# Swaps in a minibinder against an InsJ-like helix-turn-helix protein

This site mixes greasy and charged chemistry. One helical stretch exposes leucines and an isoleucine among glutamates and lysines, while a second region combines aromatic, small and polar side chains. A binder has to cover the hydrocarbon without stranding the charges beside it.

The target is the insertion element IS150 protein InsJ-like helix-turn-helix domain-containing protein from Bacilli, possibly just one domain of it. Every structure and outcome here is predicted, and none rests on a binding measurement.

Target sequence: MNKGRKTTWKERIEIVQFTIANNLDYHKAETVYHVSYQQVYGWVRKYKANGPEALRDRRGHTLKSKPKESLTEEENYKLRIKELEERNQYLEAENGLIKKLKEIERRNRPV

Starting binder, 65 residues in four helices: MDERIVRVLREADPETAFEFLERMFRKARALGIPVDPERVFRRWRERGGGSPVELAEVFFEEAEQ

Computed backbone of the complex, before any changes:
């Protein structure tokens, strides 16, 4: 029985992605990635609760201590524009994904 | 592969790229497209792994089988 092994943040994300893609088959992930069942279960639970950032090791310092100090109005607008541009790129990618998958589904439609 | 997908997977922060990859698998399953995640991850690792763009390429290759 394995007490688990050391993993990186990137590995933990991959393992969670694999497990979810395999319909929460924790045992398959354990076998493929040579980690303990408890590790996989814990990582998936943390991911479902708080997203990929929950899978990081202990934070060595407070990166999120950014002040709530007022930004200038212009700085606020620049940040908002950047956020909207990133969201737009994500939505465009999703449209491409949906279009392609529907084309594949149409070709593979059962009789 | 769609340049918009490549851009997100290459340029977005890791959390966003991870979410998009998960969405790909979920959407294929919802449409009944037979993509075996074990095969996708295995082929991805055989190609060196580490690149979300490459993972997506393998995904689409399997989906278009």
């Amino acid at each position: 029985m394995n007490k688990g092994r050391k993993t990186t943040w990137k590995e933990r994300i991959e393992i969670v992605q694999f497990t979810i893609a395999n319909n929460l088959d924790y045992h398959k992930a354990e076998t493929v990635y040579h980690v303990s069942y408890q590790q996989v279960y814990g990582w998936v639970r943390k991911y479902k609760a708080n997203g990929p950032e929950a899978l990081r090791d202990r934070r060595g310092h407070t990166l999120k201590s950014k002040p709530k100090e007022s930004l200038t109005e212009e700085e606020n607008y620049k940040l908002r524009i950047k956020e909207l541009e990133e969201r737009n790129q994500y939505l465009e990618a999703e449209n491409g994904l949906i279009k392609k998958l529907k084309e594949i589904e149409r070709r593979n439609r059962p009789v | 592969m769609d340049e918009r997908i490549v851009r997100v997977l290459r340029e977005a922060d890791p959390e966003t790229a991870f979410e998009f990859l998960e969405r790909m698998f979920r959407k294929a399953r919802a449409l009944g497209i037979p993509v075996d995640p074990e095969r996708v991850f295995r082929r991805w690792r055989e190609r060196g792994g580490g690149s979300p763009v490459e993972l997506a390429e393998v995904f689409f290759e399997e989906a278009e089988q």

Each design makes swaps in the template, the best binder so far, and is ranked against it. Swaps carry forward only when a design becomes the new template.

## F18L and I33F

Binder Phe18, in helix 2, rests on target Ile13, Gln17, Tyr47 and Pro52, and loop residue Ile33 meets target Leu101, Ile104 and Glu105. The design ranks lower. Leu18 keeps only Gln17 and Tyr47, Phe33 retains the old partners, and binder Arg29 loses its hydrogen bond to the backbone of target Ala21. The bulkier loop may fit poorly, but neither swap is isolated.

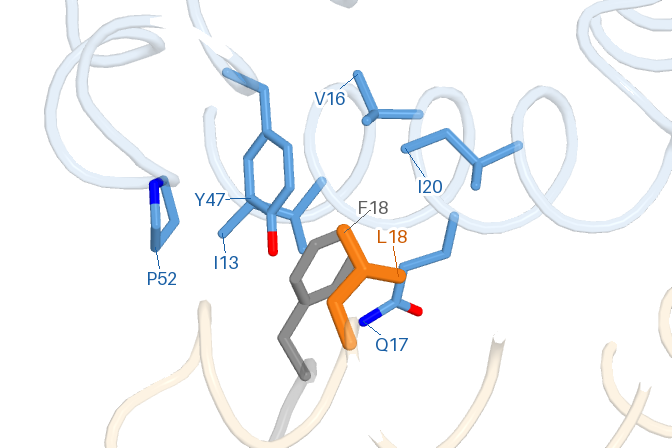
F18L, with the old side chain gray, the new one orange, and target residues including Ile13, Gln17 and Tyr47 blue. In every panel, a dashed line is a polar contact in that particular model; the text goes by what most predictions agree on, which may be fewer bonds.

## R23L, F25V and I33D

In helix 2, Arg23 hydrogen-bonds to target Tyr90 and forms a salt bridge with Glu94, while Phe25 touches target Ala21. Binder Ile33 covers target Leu101, Ile104 and Glu105. This design ranks far lower, with no reliable placement. Removing a salt bridge and putting an acid near Glu105 are both plausible costs.

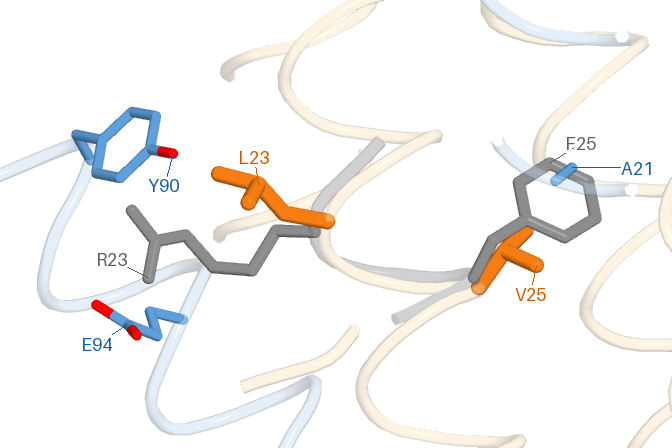
R23L and F25V, overlaid on the earlier pose, with target Ala21, Tyr90 and Glu94.

## F18E, V40L and A63V

Binder Phe18 lies against the patch around target Tyr47. Val40, in helix 3, has no steady partner, and Ala63, in helix 4, grazes target Ile104 and Asn108. The trio ranks lower. The binder shifts, Val63 meets Ile104, and neither Glu18 nor Leu40 holds a contact. A carboxylate probably suits that largely nonpolar patch poorly.

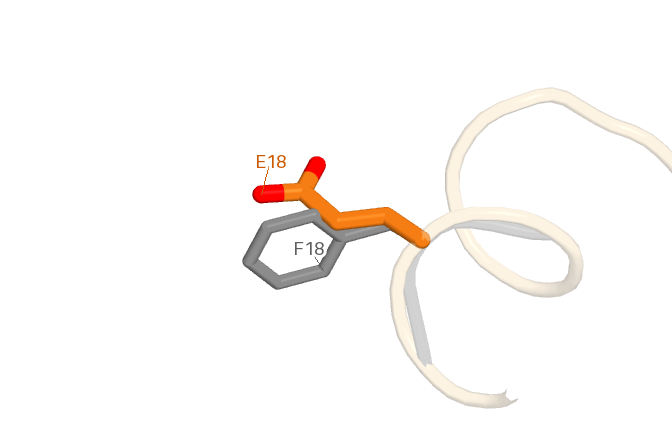
F18E, with the old binder overlaid on the new pose and no target residue near enough to draw.

## R4K, F20H and R45D

Arg4, in helix 1, touches target Glu92 and Ala93. Binder Phe20 covers target Tyr90, Ala93, Glu94 and Leu97, and binder Arg45 pairs with target Glu14. The result ranks far lower, and its pose is uncertain. Likely liabilities are a polar ring in a greasy contact and an acid facing Glu14.

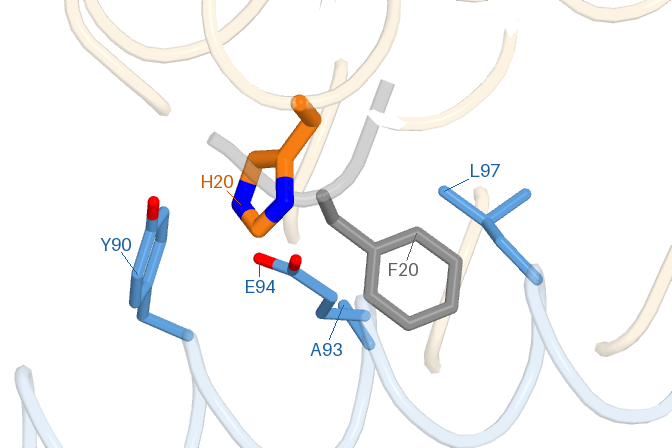
F20H with target Tyr90, Ala93, Glu94 and Leu97.

## F18V

Valine replaces the ring that touches target Ile13, Gln17, Tyr47 and Pro52. The rank is about the same, so the template stays. Val18 keeps all but Pro52 and adds a backbone hydrogen bond with Gln17, suggesting that the ring is dispensable.

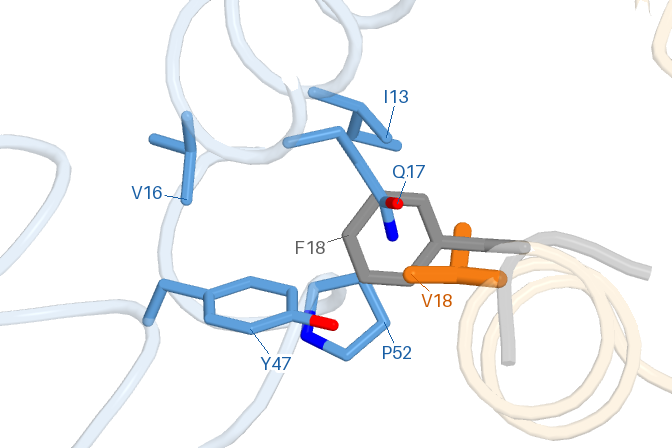
F18V with target Ile13, Val16, Gln17, Tyr47 and Pro52.

## F20L, E22A and K27L

These swaps lie in helix 2, where Phe20 spans target Tyr90, Ala93, Glu94 and Leu97. Binder Glu22 only brushes target Ile20 and Tyr47, as binder Lys27 does target Ile98 and Leu101. The design ranks higher and becomes the template.

Leu27 now nestles against target Leu97, Ile98 and Leu101. Leu20 keeps Tyr90 and Ala93, and Ala22 stays peripheral. Covering the aliphatic patch with leucine is an attractive explanation, though this design cannot separate the swaps.

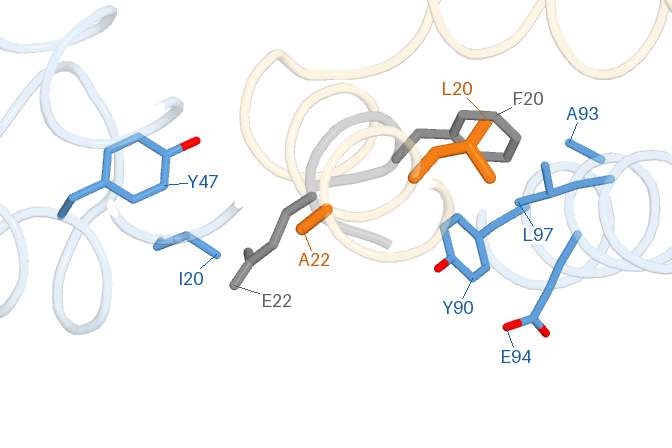
F20L and E22A with target residues including Ile20, Tyr47, Tyr90 and Ala93.

## F25I and A63I

Binder Phe25 leans on target Ala21, and binder Ala63 scarcely reaches target Ile104. With isoleucine at both, the design ranks lower. Each new side chain contacts the same partner, but binder Arg4 leaves target Glu92 and Ala93. The branched side chains may disturb how the bundle sits.

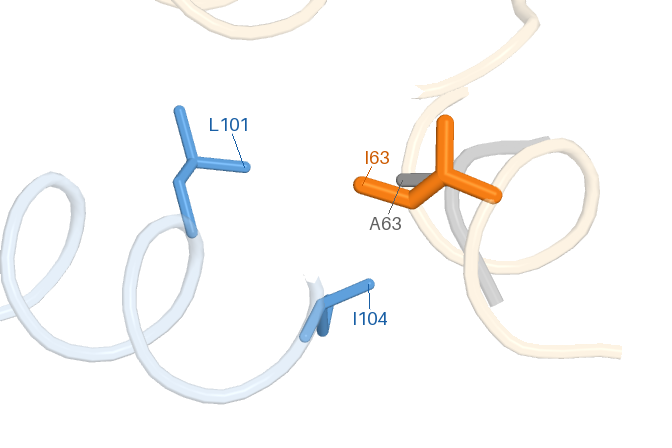
A63I with target Leu101 and Ile104.

## F18W

In this template, binder Phe18 touches target Val16, Gln17, Ile20 and Tyr47. Tryptophan leaves the rank essentially unchanged and is not kept. It contacts target Ile13 and Gln17, so the larger ring seems to be accommodated without benefit.

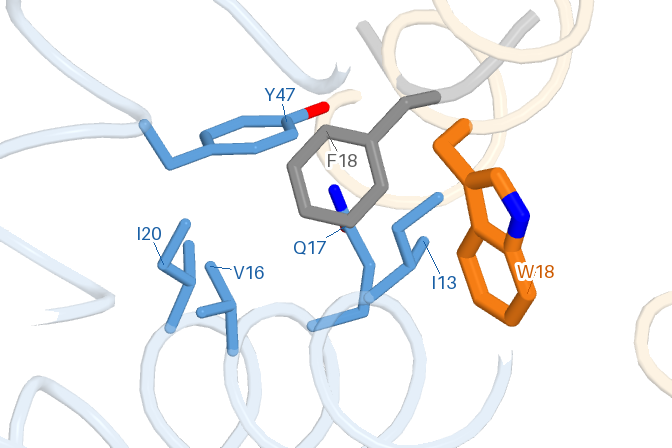
F18W with target Ile13, Val16, Gln17, Ile20 and Tyr47.

## I5W and L27I

Ile5, in helix 1, meets target Ala93 and Leu97, while binder Leu27 covers target Leu97, Ile98 and Leu101. The pair ranks far lower. Trp5 adds target Gly96 and Lys100, but Ile27 misses Leu97, and binder Phe18 loses target Val16, Ile20 and Tyr47. The indole may act as a wedge, gaining local contact at the expense of the wider fit.

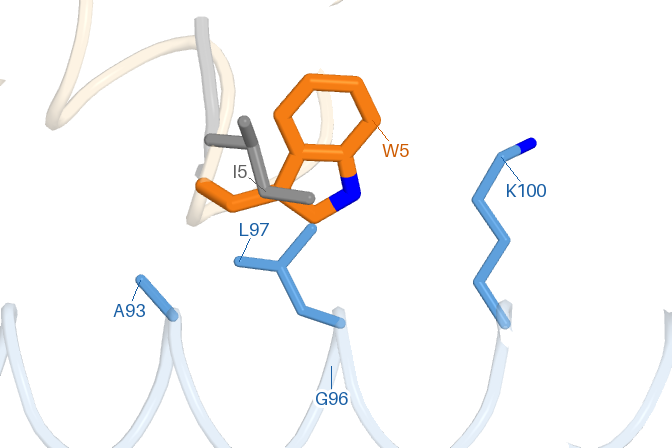
I5W with target Ala93, Gly96, Leu97 and Lys100.

## T16D, F25L and A63M

Binder Thr16 and Phe25 touch target Tyr90 and Ala21 respectively, and binder Ala63 skims target Ile104. Together the swaps rank lower. In a shifted pose, Asp16 makes a backbone hydrogen bond with Tyr90 and Met63 reaches target Leu101 and Ile104, but Leu25 and binder Arg4 lose their partners. Those losses may outweigh the gains.

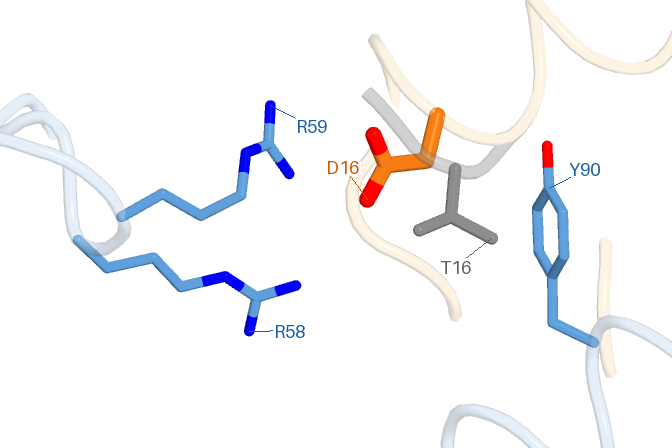
T16D, with the old binder overlaid on the new pose, beside target Arg58, Arg59 and Tyr90.

## L20K and F41M

Binder Leu20 sits on target Tyr90 and Ala93. Phe41, in helix 3, covers target Glu14, Gln17, Phe18 and Ala21. The design ranks far lower, and no dependable complex emerges. Burying a lysine is probably costly, and losing the flat ring may add to it.

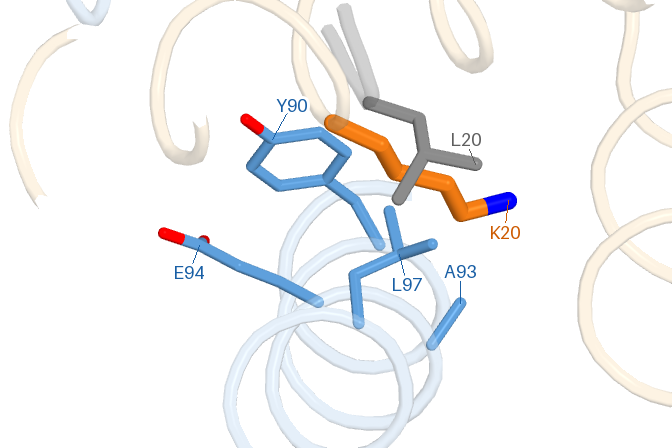
L20K with target Tyr90, Ala93, Glu94 and Leu97.

## R4E, F18L and F41R

Binder Arg4 touches target Glu92 and Ala93, while binder Phe18 and Phe41 cover the surface around target Gln17. This combination ranks lower. The binder moves, and although Glu4 keeps its partners, neither Leu18 nor Arg41 finds a stable one. A charged side chain is probably a poor substitute for the ring at position 41.

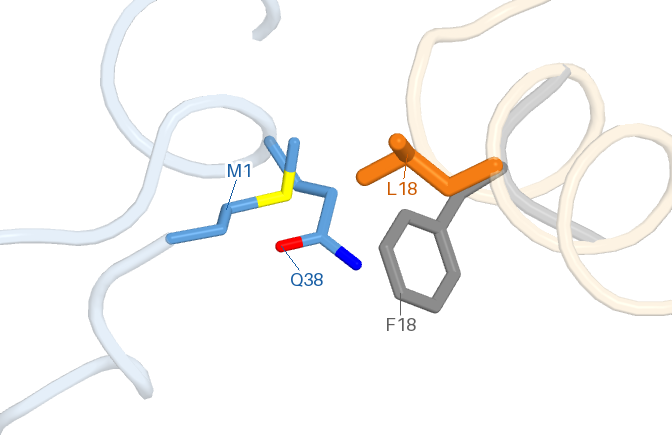
F18L, with the old binder overlaid on the new pose, beside target Met1 and Gln38.

## I5L, A22L and F25R

Binder Ile5 contacts target Ala93 and Leu97. In helix 2, Ala22 grazes target Ile20 and Phe25 covers target Ala21. The design ranks far lower and cannot be placed with confidence. Arginine against a methyl group, or crowding at position 22, could be responsible.

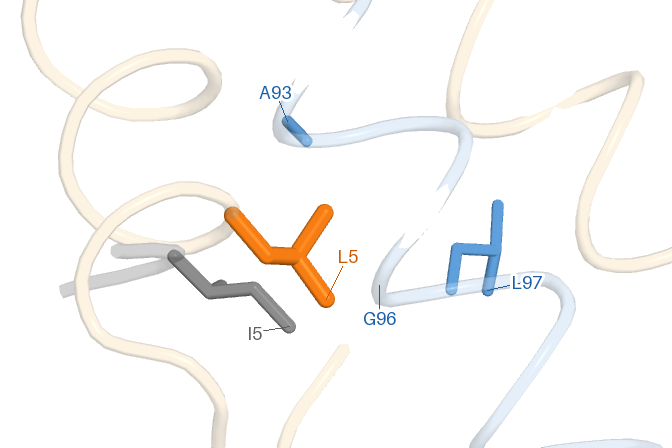
I5L with target Ala93, Gly96 and Leu97.

## F18V and W44L

Binder Phe18 touches target Val16, Gln17, Ile20 and Tyr47, and Trp44, in helix 3, lies against target Glu14. The pair ranks higher, giving a new template.

Val18 meets target Ile20, Tyr47 and Lys48, while Leu44 only brushes Gln17. Binder Asp13 gains a backbone hydrogen bond with target Glu86, and binder Pro14 reaches target Asn50. Smaller side chains may let the binder settle differently. F18V alone is neutral on the starting template, which points to W44L or the combination.

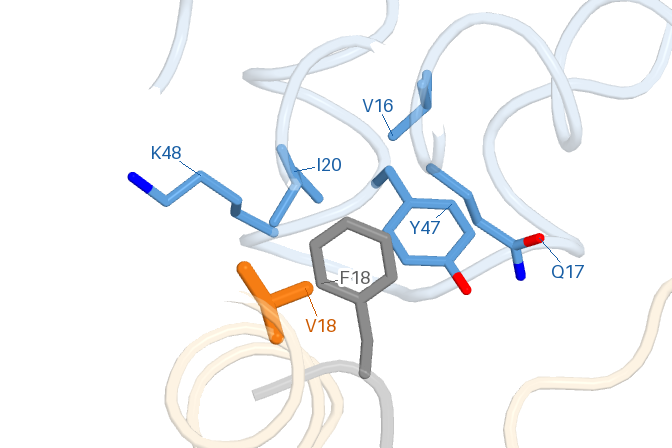
F18V with target Val16, Gln17, Ile20, Tyr47 and Lys48.

## V18E and M24V

Binder Val18 rests on target Ile20, Tyr47 and Lys48, and Met24, further along helix 2, reaches target Leu97. The design ranks far lower, without a trustworthy pose. Glutamate may again be mismatched with the nonpolar patch, and valine may fall short of Leu97.

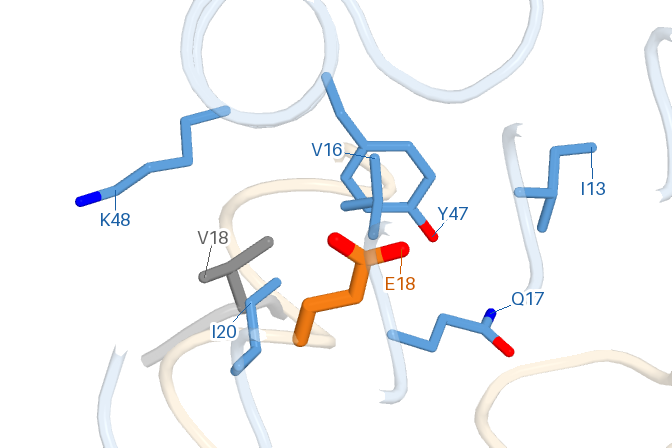
V18E, overlaid on the earlier pose, with target residues including Ile20, Tyr47 and Lys48.

## L27K

This swap restores the original lysine where leucine covers target Leu97, Ile98 and Leu101. It ranks lower. Lys27 loses Leu97, and binder Asp13 and Thr16 lose their hydrogen bonds with target Glu86. As a lone swap, it supports the inference that leucine contributes by covering this greasy patch.

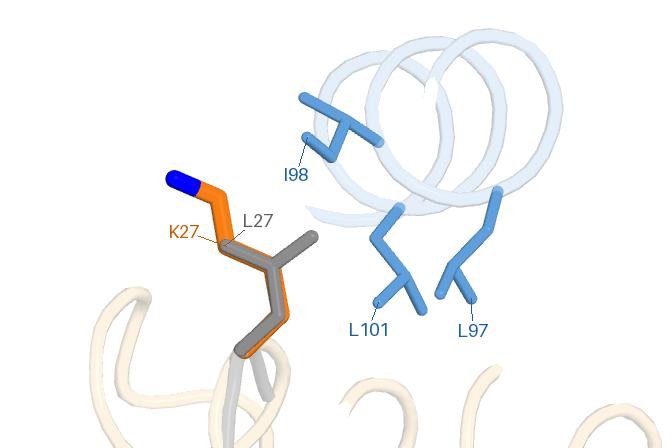
L27K with target Leu97, Ile98 and Leu101.

## R29K

Arg29, in helix 2, hydrogen-bonds to the backbone of target Ala21. Lysine ranks about level with the template, which is retained. Lys29 has no lasting contact, so that hydrogen bond appears to contribute little.

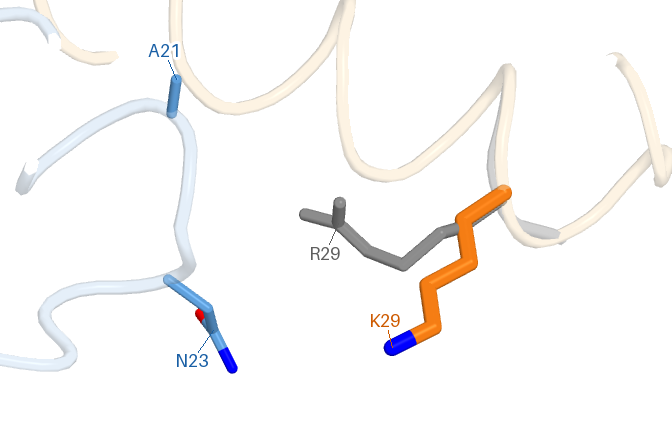
R29K with target Ala21 and Asn23.

## D2T

Asp2, at the start of helix 1, lies just within reach of target Gly96. Threonine ranks higher and joins the template. Thr2 has no steady partner itself, but binder Met1 now meets Gly96 and binder Leu21 meets target Gln17 and Ile20, while some other contacts fade. The effect seems indirect, and the contacts do not settle its cause.

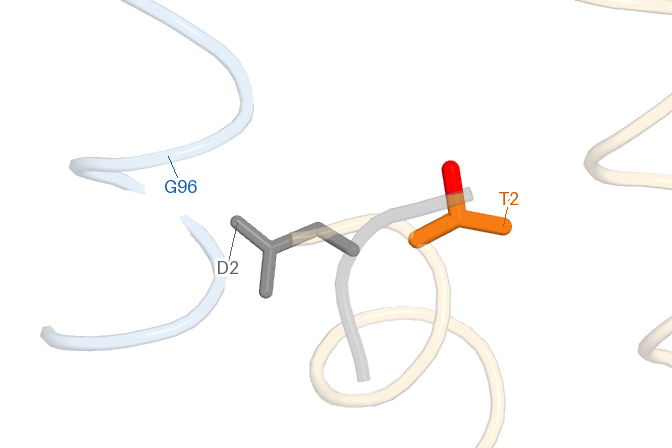
D2T with target Gly96.

## P37M

Pro37, in helix 3, fits against target Phe18, Ala21 and Asn22. With methionine, the design ranks lower. Met37 merely grazes Ala21, and binder Met1 and Leu21 lose their recent gains. Proline's compact ring probably matches this surface better than a long, flexible chain.

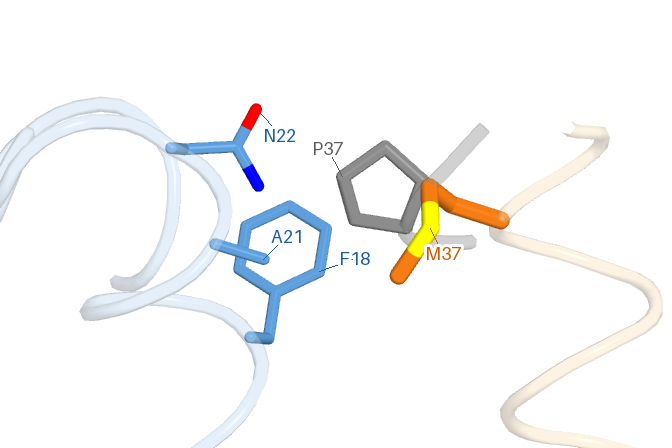
P37M with target Phe18, Ala21 and Asn22.

## What this target wants

The best design carries D2T, F18V, F20L, E22A, K27L and W44L. It ranks far higher than the start, and its interface is predicted with confidence.

Final sequence: MTERIVRVLREADPETAVELLARMFRLARALGIPVDPERVFRRLRERGGGSPVELAEVFFEEAEQ

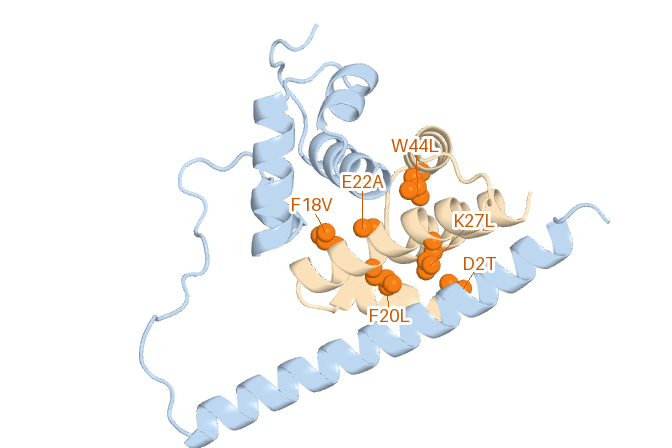
The final complex, with the target pale blue, the binder pale orange and the side chains that differ from the start as orange spheres.

The predictions favor nonpolar cover along the target helix from Tyr90 to Ile104, supplied by binder Ile5, Leu20, Met24, Leu27, Leu31, Ile33, Phe59 and Phe60. Leucine at position 27 has the most direct support. Against the region around target Gln17 and Ala21, they favor keeping binder Pro37 and, on evidence from combined swaps only, Phe25 and Phe41. Binder position 18 accepts hydrophobic side chains from valine to tryptophan.

Binder Arg23, Arg45 and Glu64 retain modelled salt bridges to target Glu94, Glu14 and Lys100 respectively, though none is tested alone. Binder position 29 tolerates lysine, and threonine outranks aspartate at position 2.

The predictions argue against charge at binder positions 18, 20, 25, 27, 33 and 41, and against extra bulk at 5 and 63. Except at position 27, these warnings come from designs with several swaps, so they remain tentative.